# Mutating a minibinder against a Deinococcus XRE family regulator

The target is an XRE family transcriptional regulator from Deinococcus, possibly a single domain of it.

Target sequence: MSVAIRLTLKEFLEAHHLRVSQVETTAREKLGLPLGKNTLYRMMSKDRIEKIDLVAVNSVLESLSELVGRDVQLGEILEFRRGERQ

Starting binder: MNRLIKVVFELMEENGIDFEKFDKEEKEIIINALEAAADIFPSDNVSEEILRKQGFDILMLILDYVKELKNQ

This is the structural model for those sequences.
Amino acid sequence: MSVAIRLTLKEFLEAHHLRVSQVETTAREKLGLPLGKNTLYRMMSKDRIEKIDLVAVNSVLESLSELVGRDVQLGEILEFRRGERQ
Amino acid sequence: MNRLIKVVFELMEENGIDFEKFDKEEKEIIINALEAAADIFPSDNVSEEILRKQGFDILMLILDYVKELKNQ
């Protein structure tokens, strides 16, 4: 059985009425964490997932936690699913 | 062995999770999920601290996924 990963950051931002710029600004200016818009857009892509730096994943989670005022878990922006045979 | 996969197995052991007690299908799901994660999340240039933090979260998600599949 193949397993795939789907990043659900886009859905999270929509549900919480957050913009990419807010996440980037929070990471870089408030928390002093490395994060850029290109990485955020790649994590929001509907297409094939490209490689994502775990440092960036950490920056996103910390920034989202700050923005929503609670601890945001990895499972809120990432899910495992059944992969396609290809 | 991929650094992320190695760390996740170390975290299993440290937390009393015995991989060998999973059945064949569970083991396959765990390995395939770890391989999917390792493919997407390069680990060579990541600090051990971040790798262990994210590795633990990934481990928990994988185990939740195994439970989900067994309940379907």

All structures and binding outcomes here are computed, and nothing has been measured.

## F41Y and I62M

Binder F41, in the loop after helix 2, rests against target I52, L54, V57 and L78. I62, on helix 3, touches target F80. The mutant scores far below the starting design, which remains the running best. Both new side chains keep their partners, so the contacts explain little. Tyrosine's hydroxyl may be costly to bury in such a hydrophobic patch.

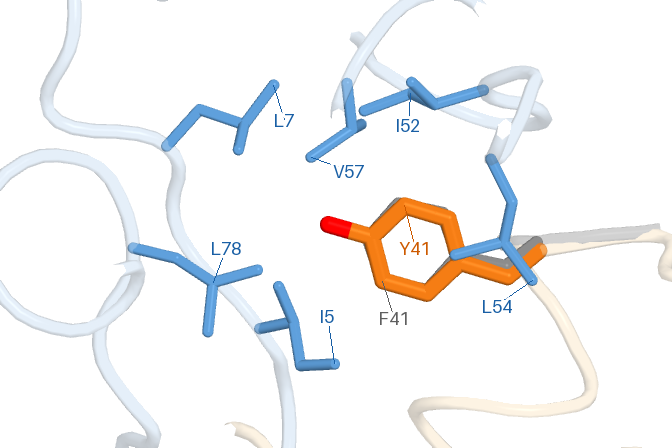
F41Y near target I52, L54, V57 and L78, with the old side chain gray, the new one orange and target residues blue. Only one of the repeated predictions is pictured each time, with dashes for its possible hydrogen bonds; a bond that most other predictions lack is treated as absent in the text.

## I40F and V46L

On binder helix 2, I40 contacts target I5 and I49 and shares a backbone hydrogen bond with I52. Loop residue V46 touches target L54. This mutant is expected to be a weaker binder and is dropped. F40 reaches further, to target L7 and E50, while L46 still meets L54. Binder E28 and D39 lose polar contacts, possibly because the added bulk shifts the fit.

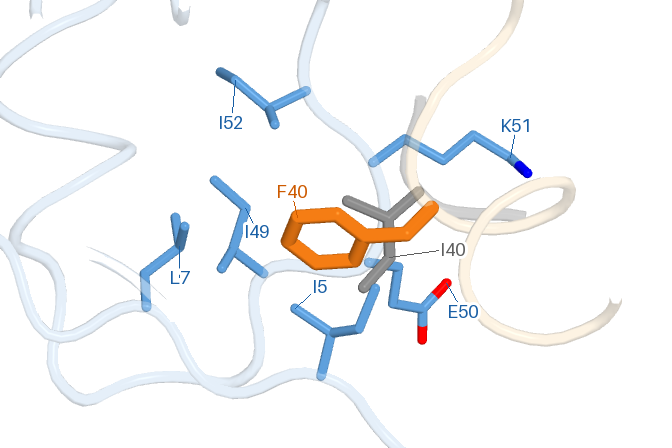
I40F beside target I5, L7, I49, E50 and I52.

## L61E and Y65F

Both sit on binder helix 3. L61 touches target L74, G75 and F80, while Y65 covers target M1, V3, F80 and R81 and hydrogen-bonds to the R82 backbone. The pair is predicted to be helpful and becomes the running best.

E61 stays against G75 and F80, and F65 keeps the ring's packing without the hydrogen bond. The binder loop gains contacts with target L7, L54 and V55. It may be better seated, though neither mutation can be credited alone.

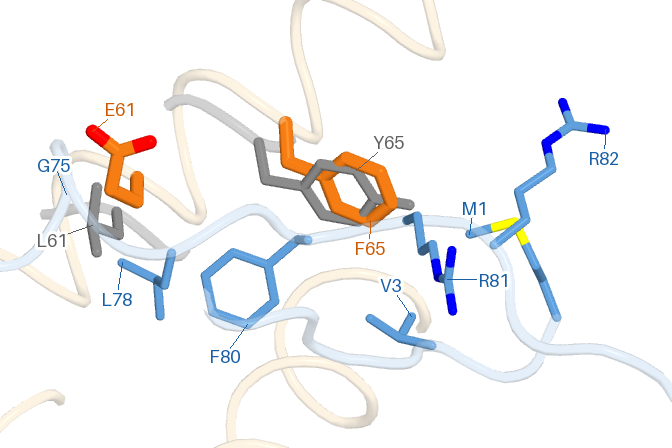
Y65F and L61E around target M1, V3, G75, F80 and R81.

## A36M and F41I

Binder A36, on helix 2, touches target I5, and F41 now spans target L7, I52, L54, V57 and L78. The mutant scores far below the running best. M36 spreads along target V3, A4 and I5, but I41 retains only L54. A short, branched side chain probably cannot fill the ring's space.

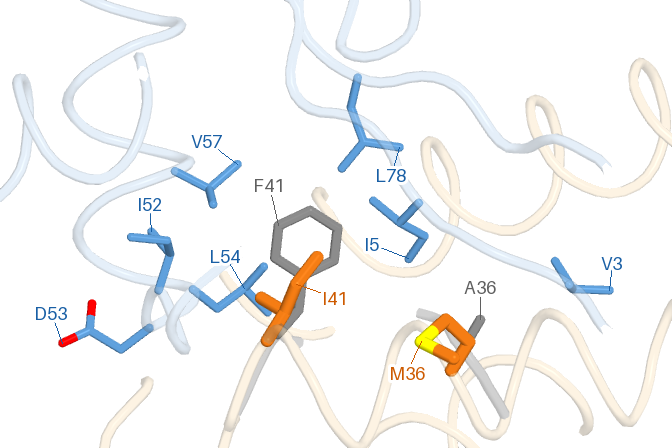
F41I and A36M with target V3, I5, I52, L54, V57 and L78.

## Q54D and E61A

On binder helix 3, Q54 lies against target L54 and hydrogen-bonds to its backbone, while E61 contacts target G75 and F80. A much weaker binder is expected. It docks differently, with D54 forming a salt bridge to target R82 and A61 touching V3. Shortening both side chains may remove support for the original pose.

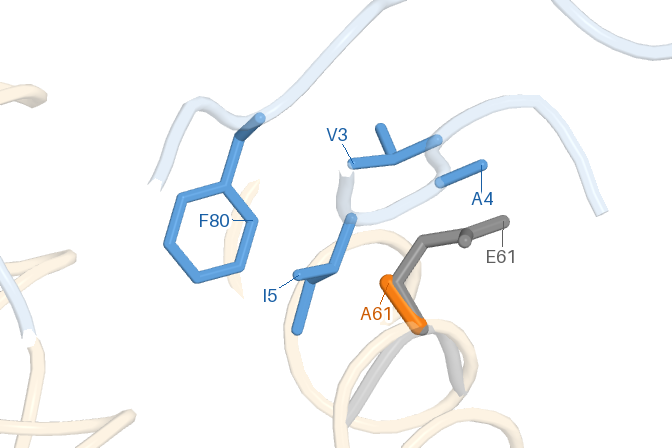
E61A near target V3, A4, I5 and F80, with the old binder laid onto the new pose.

## E28K and I62A

Binder E28, on helix 2, hydrogen-bonds to the target M1 backbone, and I62 leans on target F80. These mutations are predicted to be very harmful. No reliable binding pose emerges. Lysine may be unwelcome near the target's amino terminus, or alanine may leave a gap beside F80.

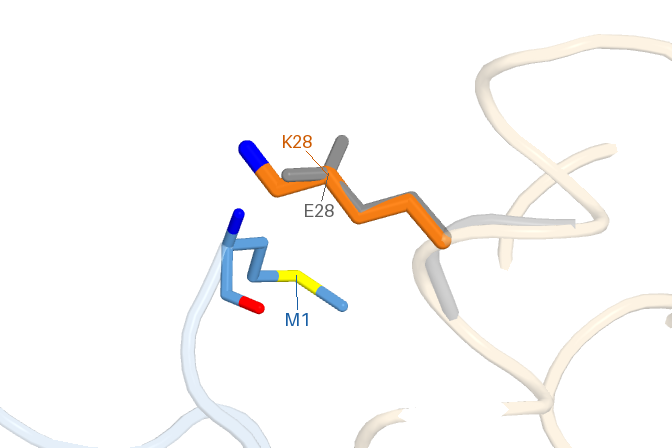
E28K near target M1, with the mutant laid onto the earlier pose.

## Q54L and L69V

Binder Q54 engages target L54, and L69, near the end of helix 3, touches target M1 and R82. The mutant scores level with the running best and is not kept. Leucine gives up the hydrogen bond but packs against target L54, V57 and N58, plausibly an even trade. V69 still reaches M1.

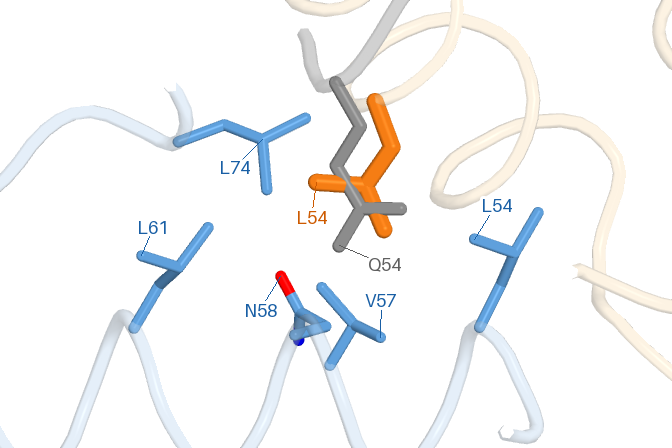
Q54L among target L54, V57 and N58.

## I40V and Q54L

Binder I40 touches target I5 and bonds to the I52 backbone, while Q54 meets target L54. Together the mutations are predicted to be harmless, without any gain. Leucine packs as in the previous mutant. V40 contacts target I5 and I49 and preserves the backbone bond, which may matter more than side-chain size.

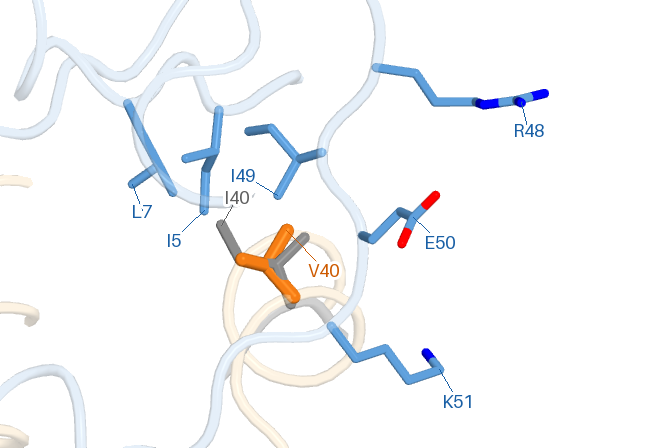
I40V beside target I5, L7 and I49.

## N32A and Q54L

N32, on binder helix 2, touches target V3 and hydrogen-bonds to the M1 backbone. Q54 again starts against target L54. Predicted binding is about unchanged, so the running best stands. Leucine repeats its packing and A32 keeps V3. Both N32 and E28 lose their bonds to M1, suggesting that these are dispensable here.

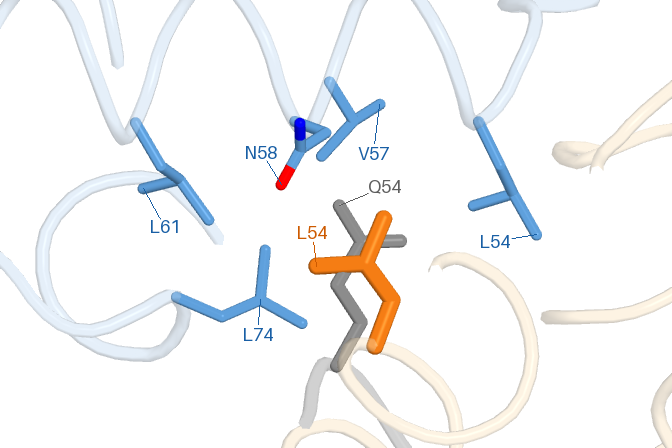
Q54L with target L54, V57 and N58.

## P42S and M60K

Binder loop residue P42 touches target K51 and shares a backbone hydrogen bond with L54. M60, on helix 3, has no consistent target partner. The mutant scores above the running best and replaces it.

S42 adds a backbone bond with target I52, and K60 hydrogen-bonds to target Q73. Binder N45 now bonds to target D53, while D39 loses its salt bridge to K51. Removing proline frees a backbone NH and may let the loop settle, but the lysine could equally account for the gain.

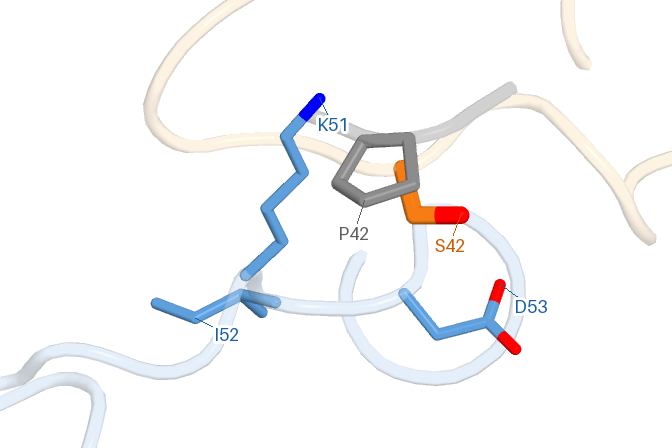
P42S alongside target K51, I52 and D53.

## F41D and N45F

In the binder loop, F41 contacts target L7, L54, V57 and L78, and N45 hydrogen-bonds to target D53. The mutant is expected to be a far weaker binder. Its placement on the target is uncertain. Aspartate would put a charge into a hydrophobic patch, and phenylalanine cannot replace asparagine's bond.

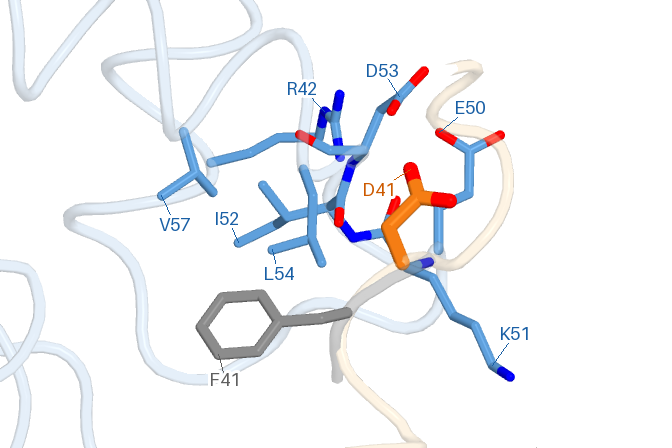
F41D near target I52, D53, L54 and V57, with the mutant laid onto the earlier pose.

## E28M and A33Y

On binder helix 2, E28 bonds to the target M1 backbone and A33 touches target F80. The result scores far below the running best. M28 only grazes M1, while Y33 contacts target V3 and F80 and bonds to the R81 backbone. Binder N32, I40 and D57 each lose a contact, so the large ring may be wedging the partners apart.

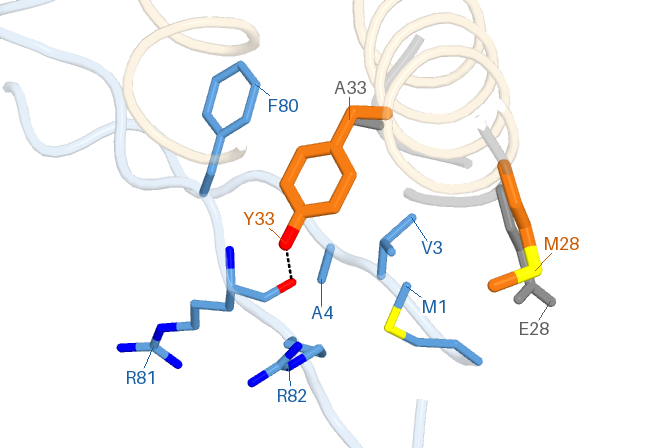
A33Y and E28M near target M1, V3, F80 and R81.

## A37T and I40F

Binder A37, on helix 2, just brushes target I5, while I40 contacts target I5, L7 and the I52 backbone. The pair is predicted to be harmless but is not adopted. T37 packs against I5, and F40 adds packing on I52. Position 40 appears to have room for a ring, so the earlier loss with I40F may reflect V46L or the different starting design.

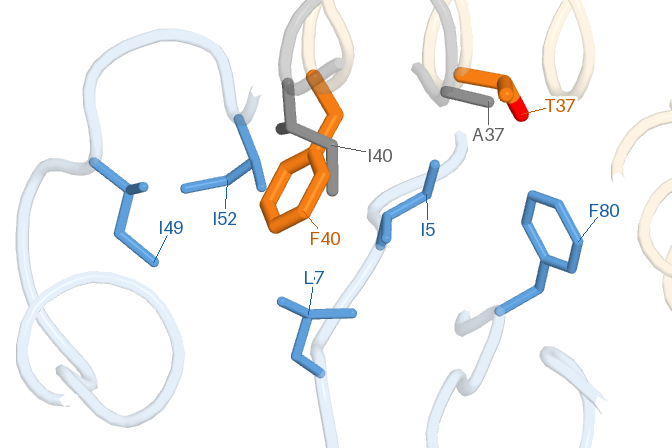
I40F and A37T beside target I5, L7 and I52.

## F41M and F65M

Binder F41 covers target L7, L54, V57 and L78, and F65 covers target V3, F80 and R81. A weaker binder is expected. M41 holds only L54, whereas M65 keeps V3 and F80 and trades R81 for R82. Flexible methionine seems a poor substitute for a broad ring, most visibly at 41.

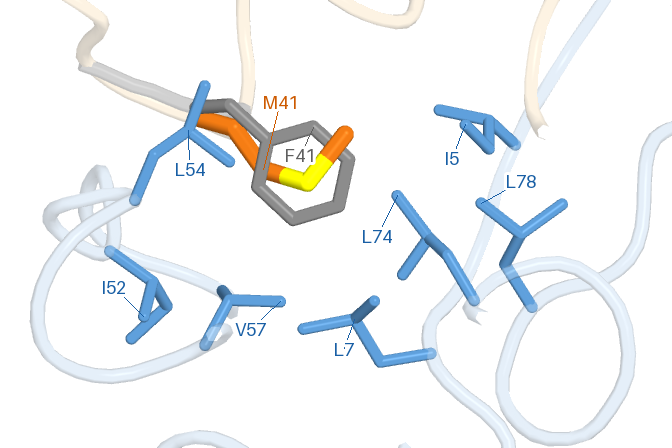
F41M among target L7, L54, V57 and L78.

## D39R and I40Y

On binder helix 2, D39 has only slight contact with target K51, while I40 meets target I5, L7 and I52. The mutant scores on a par with the running best, which stays. R39 remains peripheral, which may be why reversing the charge is tolerated. Y40 adds target R6 and a hydrogen bond to the L7 backbone, but binder E28, D57 and E61 lose contacts.

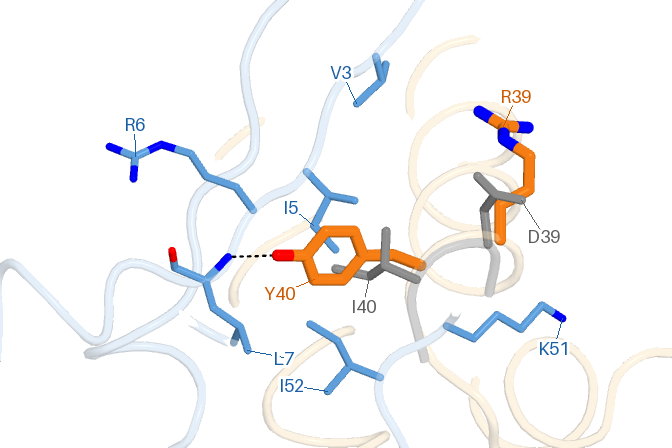
I40Y and D39R near target I5, R6, L7, K51 and I52.

## D57Y and I58T

On binder helix 3, D57 touches target Q73 and L74 and bonds to the L74 backbone. I58 also rests on L74. The mutations are predicted to be severely harmful. The complex has no dependable pose. Tyrosine may crowd this spot, while threonine offers L74 less hydrophobic surface.

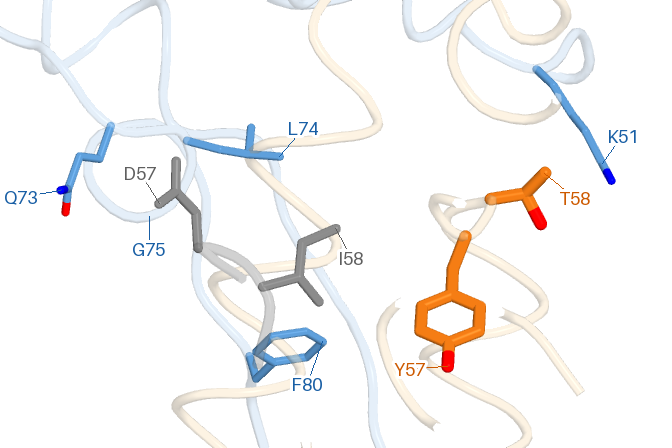
D57Y and I58T near target Q73, L74 and G75, with the mutant laid onto the earlier pose.

## K53F and F65K

Binder K53, on helix 3, forms a salt bridge with target D71, and F65 lies over target V3, F80 and R81. This mutant scores far below the running best and cannot be placed with confidence. Phenylalanine cannot form the salt bridge, and lysine would bring charge onto a hydrophobic surface flanked by arginines. Either could be responsible.

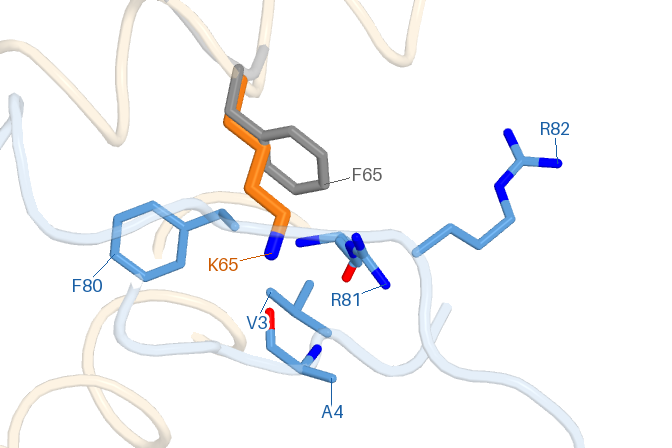
F65K near target V3, F80, R81 and R82, with the mutant laid onto the earlier pose.

## D39E and D57N

Binder D39 skims target K51, and D57 engages target Q73 and L74. Little change in binding is predicted, and neither mutation is retained. E39 stays marginal, while N57 keeps its L74 packing without the hydrogen bond. A compact side chain may matter more at 57 than a charge.

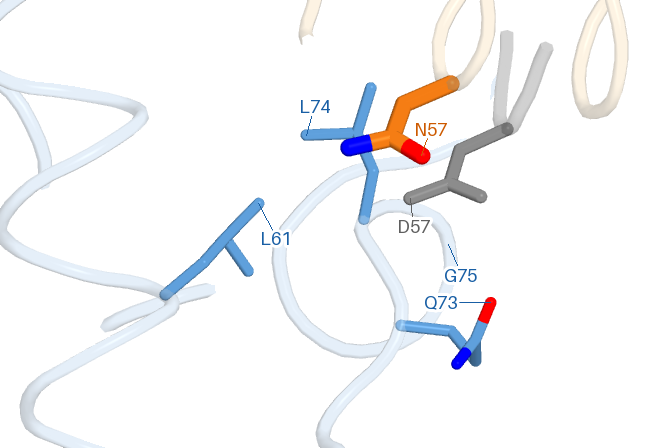
D57N beside target Q73, L74 and G75.

## S42W and L69Y

Binder S42 touches target K51 and makes backbone bonds with I52 and L54, while L69 touches target M1. The mutant scores about the same as the running best and is set aside. W42 keeps those bonds and adds target D53, and Y69 stays on M1. Position 42 probably works mainly through its backbone.

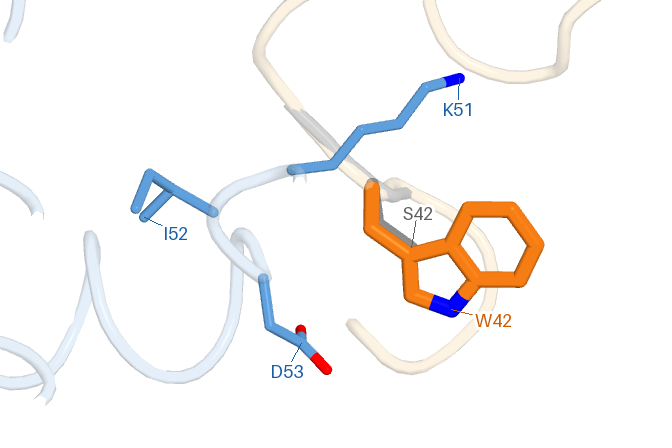
S42W against target K51, I52 and D53.

## The best design and what the target favors

The overall best carries P42S, M60K, L61E and Y65F, and is expected to be a much stronger binder than the starting design.

Final binder: MNRLIKVVFELMEENGIDFEKFDKEEKEIIINALEAAADIFSSDNVSEEILRKQGFDILKEILDFVKELKNQ

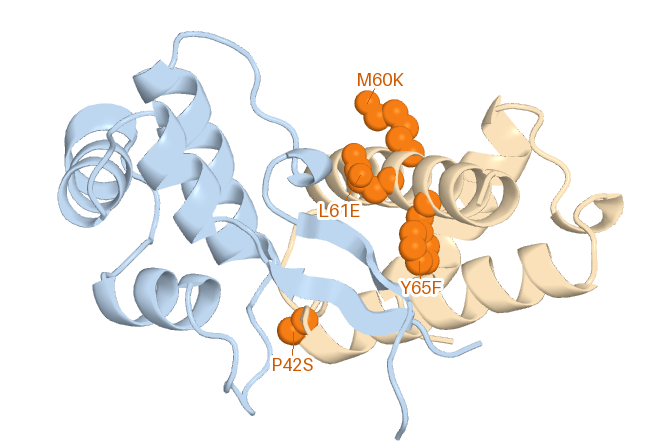
The final complex, with the target pale blue, the binder pale orange and mutated side chains as orange spheres.

The predictions favor phenylalanine at binder 41, against target L7, L54, V57 and L78. Every mutant replacing it scores lower, though each carries a second mutation. They also favor phenylalanine at binder 65, over target V3 and F80, with hydrophobic support from I58 and I62 on target L74 and F80.

Between the helices, the preferred arrangement has binder 40 and 42 pairing backbones with target I52 and L54, with varied hydrophobic side chains tolerated at 40 and serine or tryptophan at 42. At the rim, the best design places K53 by target D71, K60 by Q73, N45 by D53 and E61 along G75 and F80. Binder 32, 39 and 69 appear more permissive, and 54 accepts glutamine or leucine.

On the evidence of these paired mutations, the predictions argue against charge at binder 41 or 65, large rings at 33 or 57, and trimming 58, 61 or 62.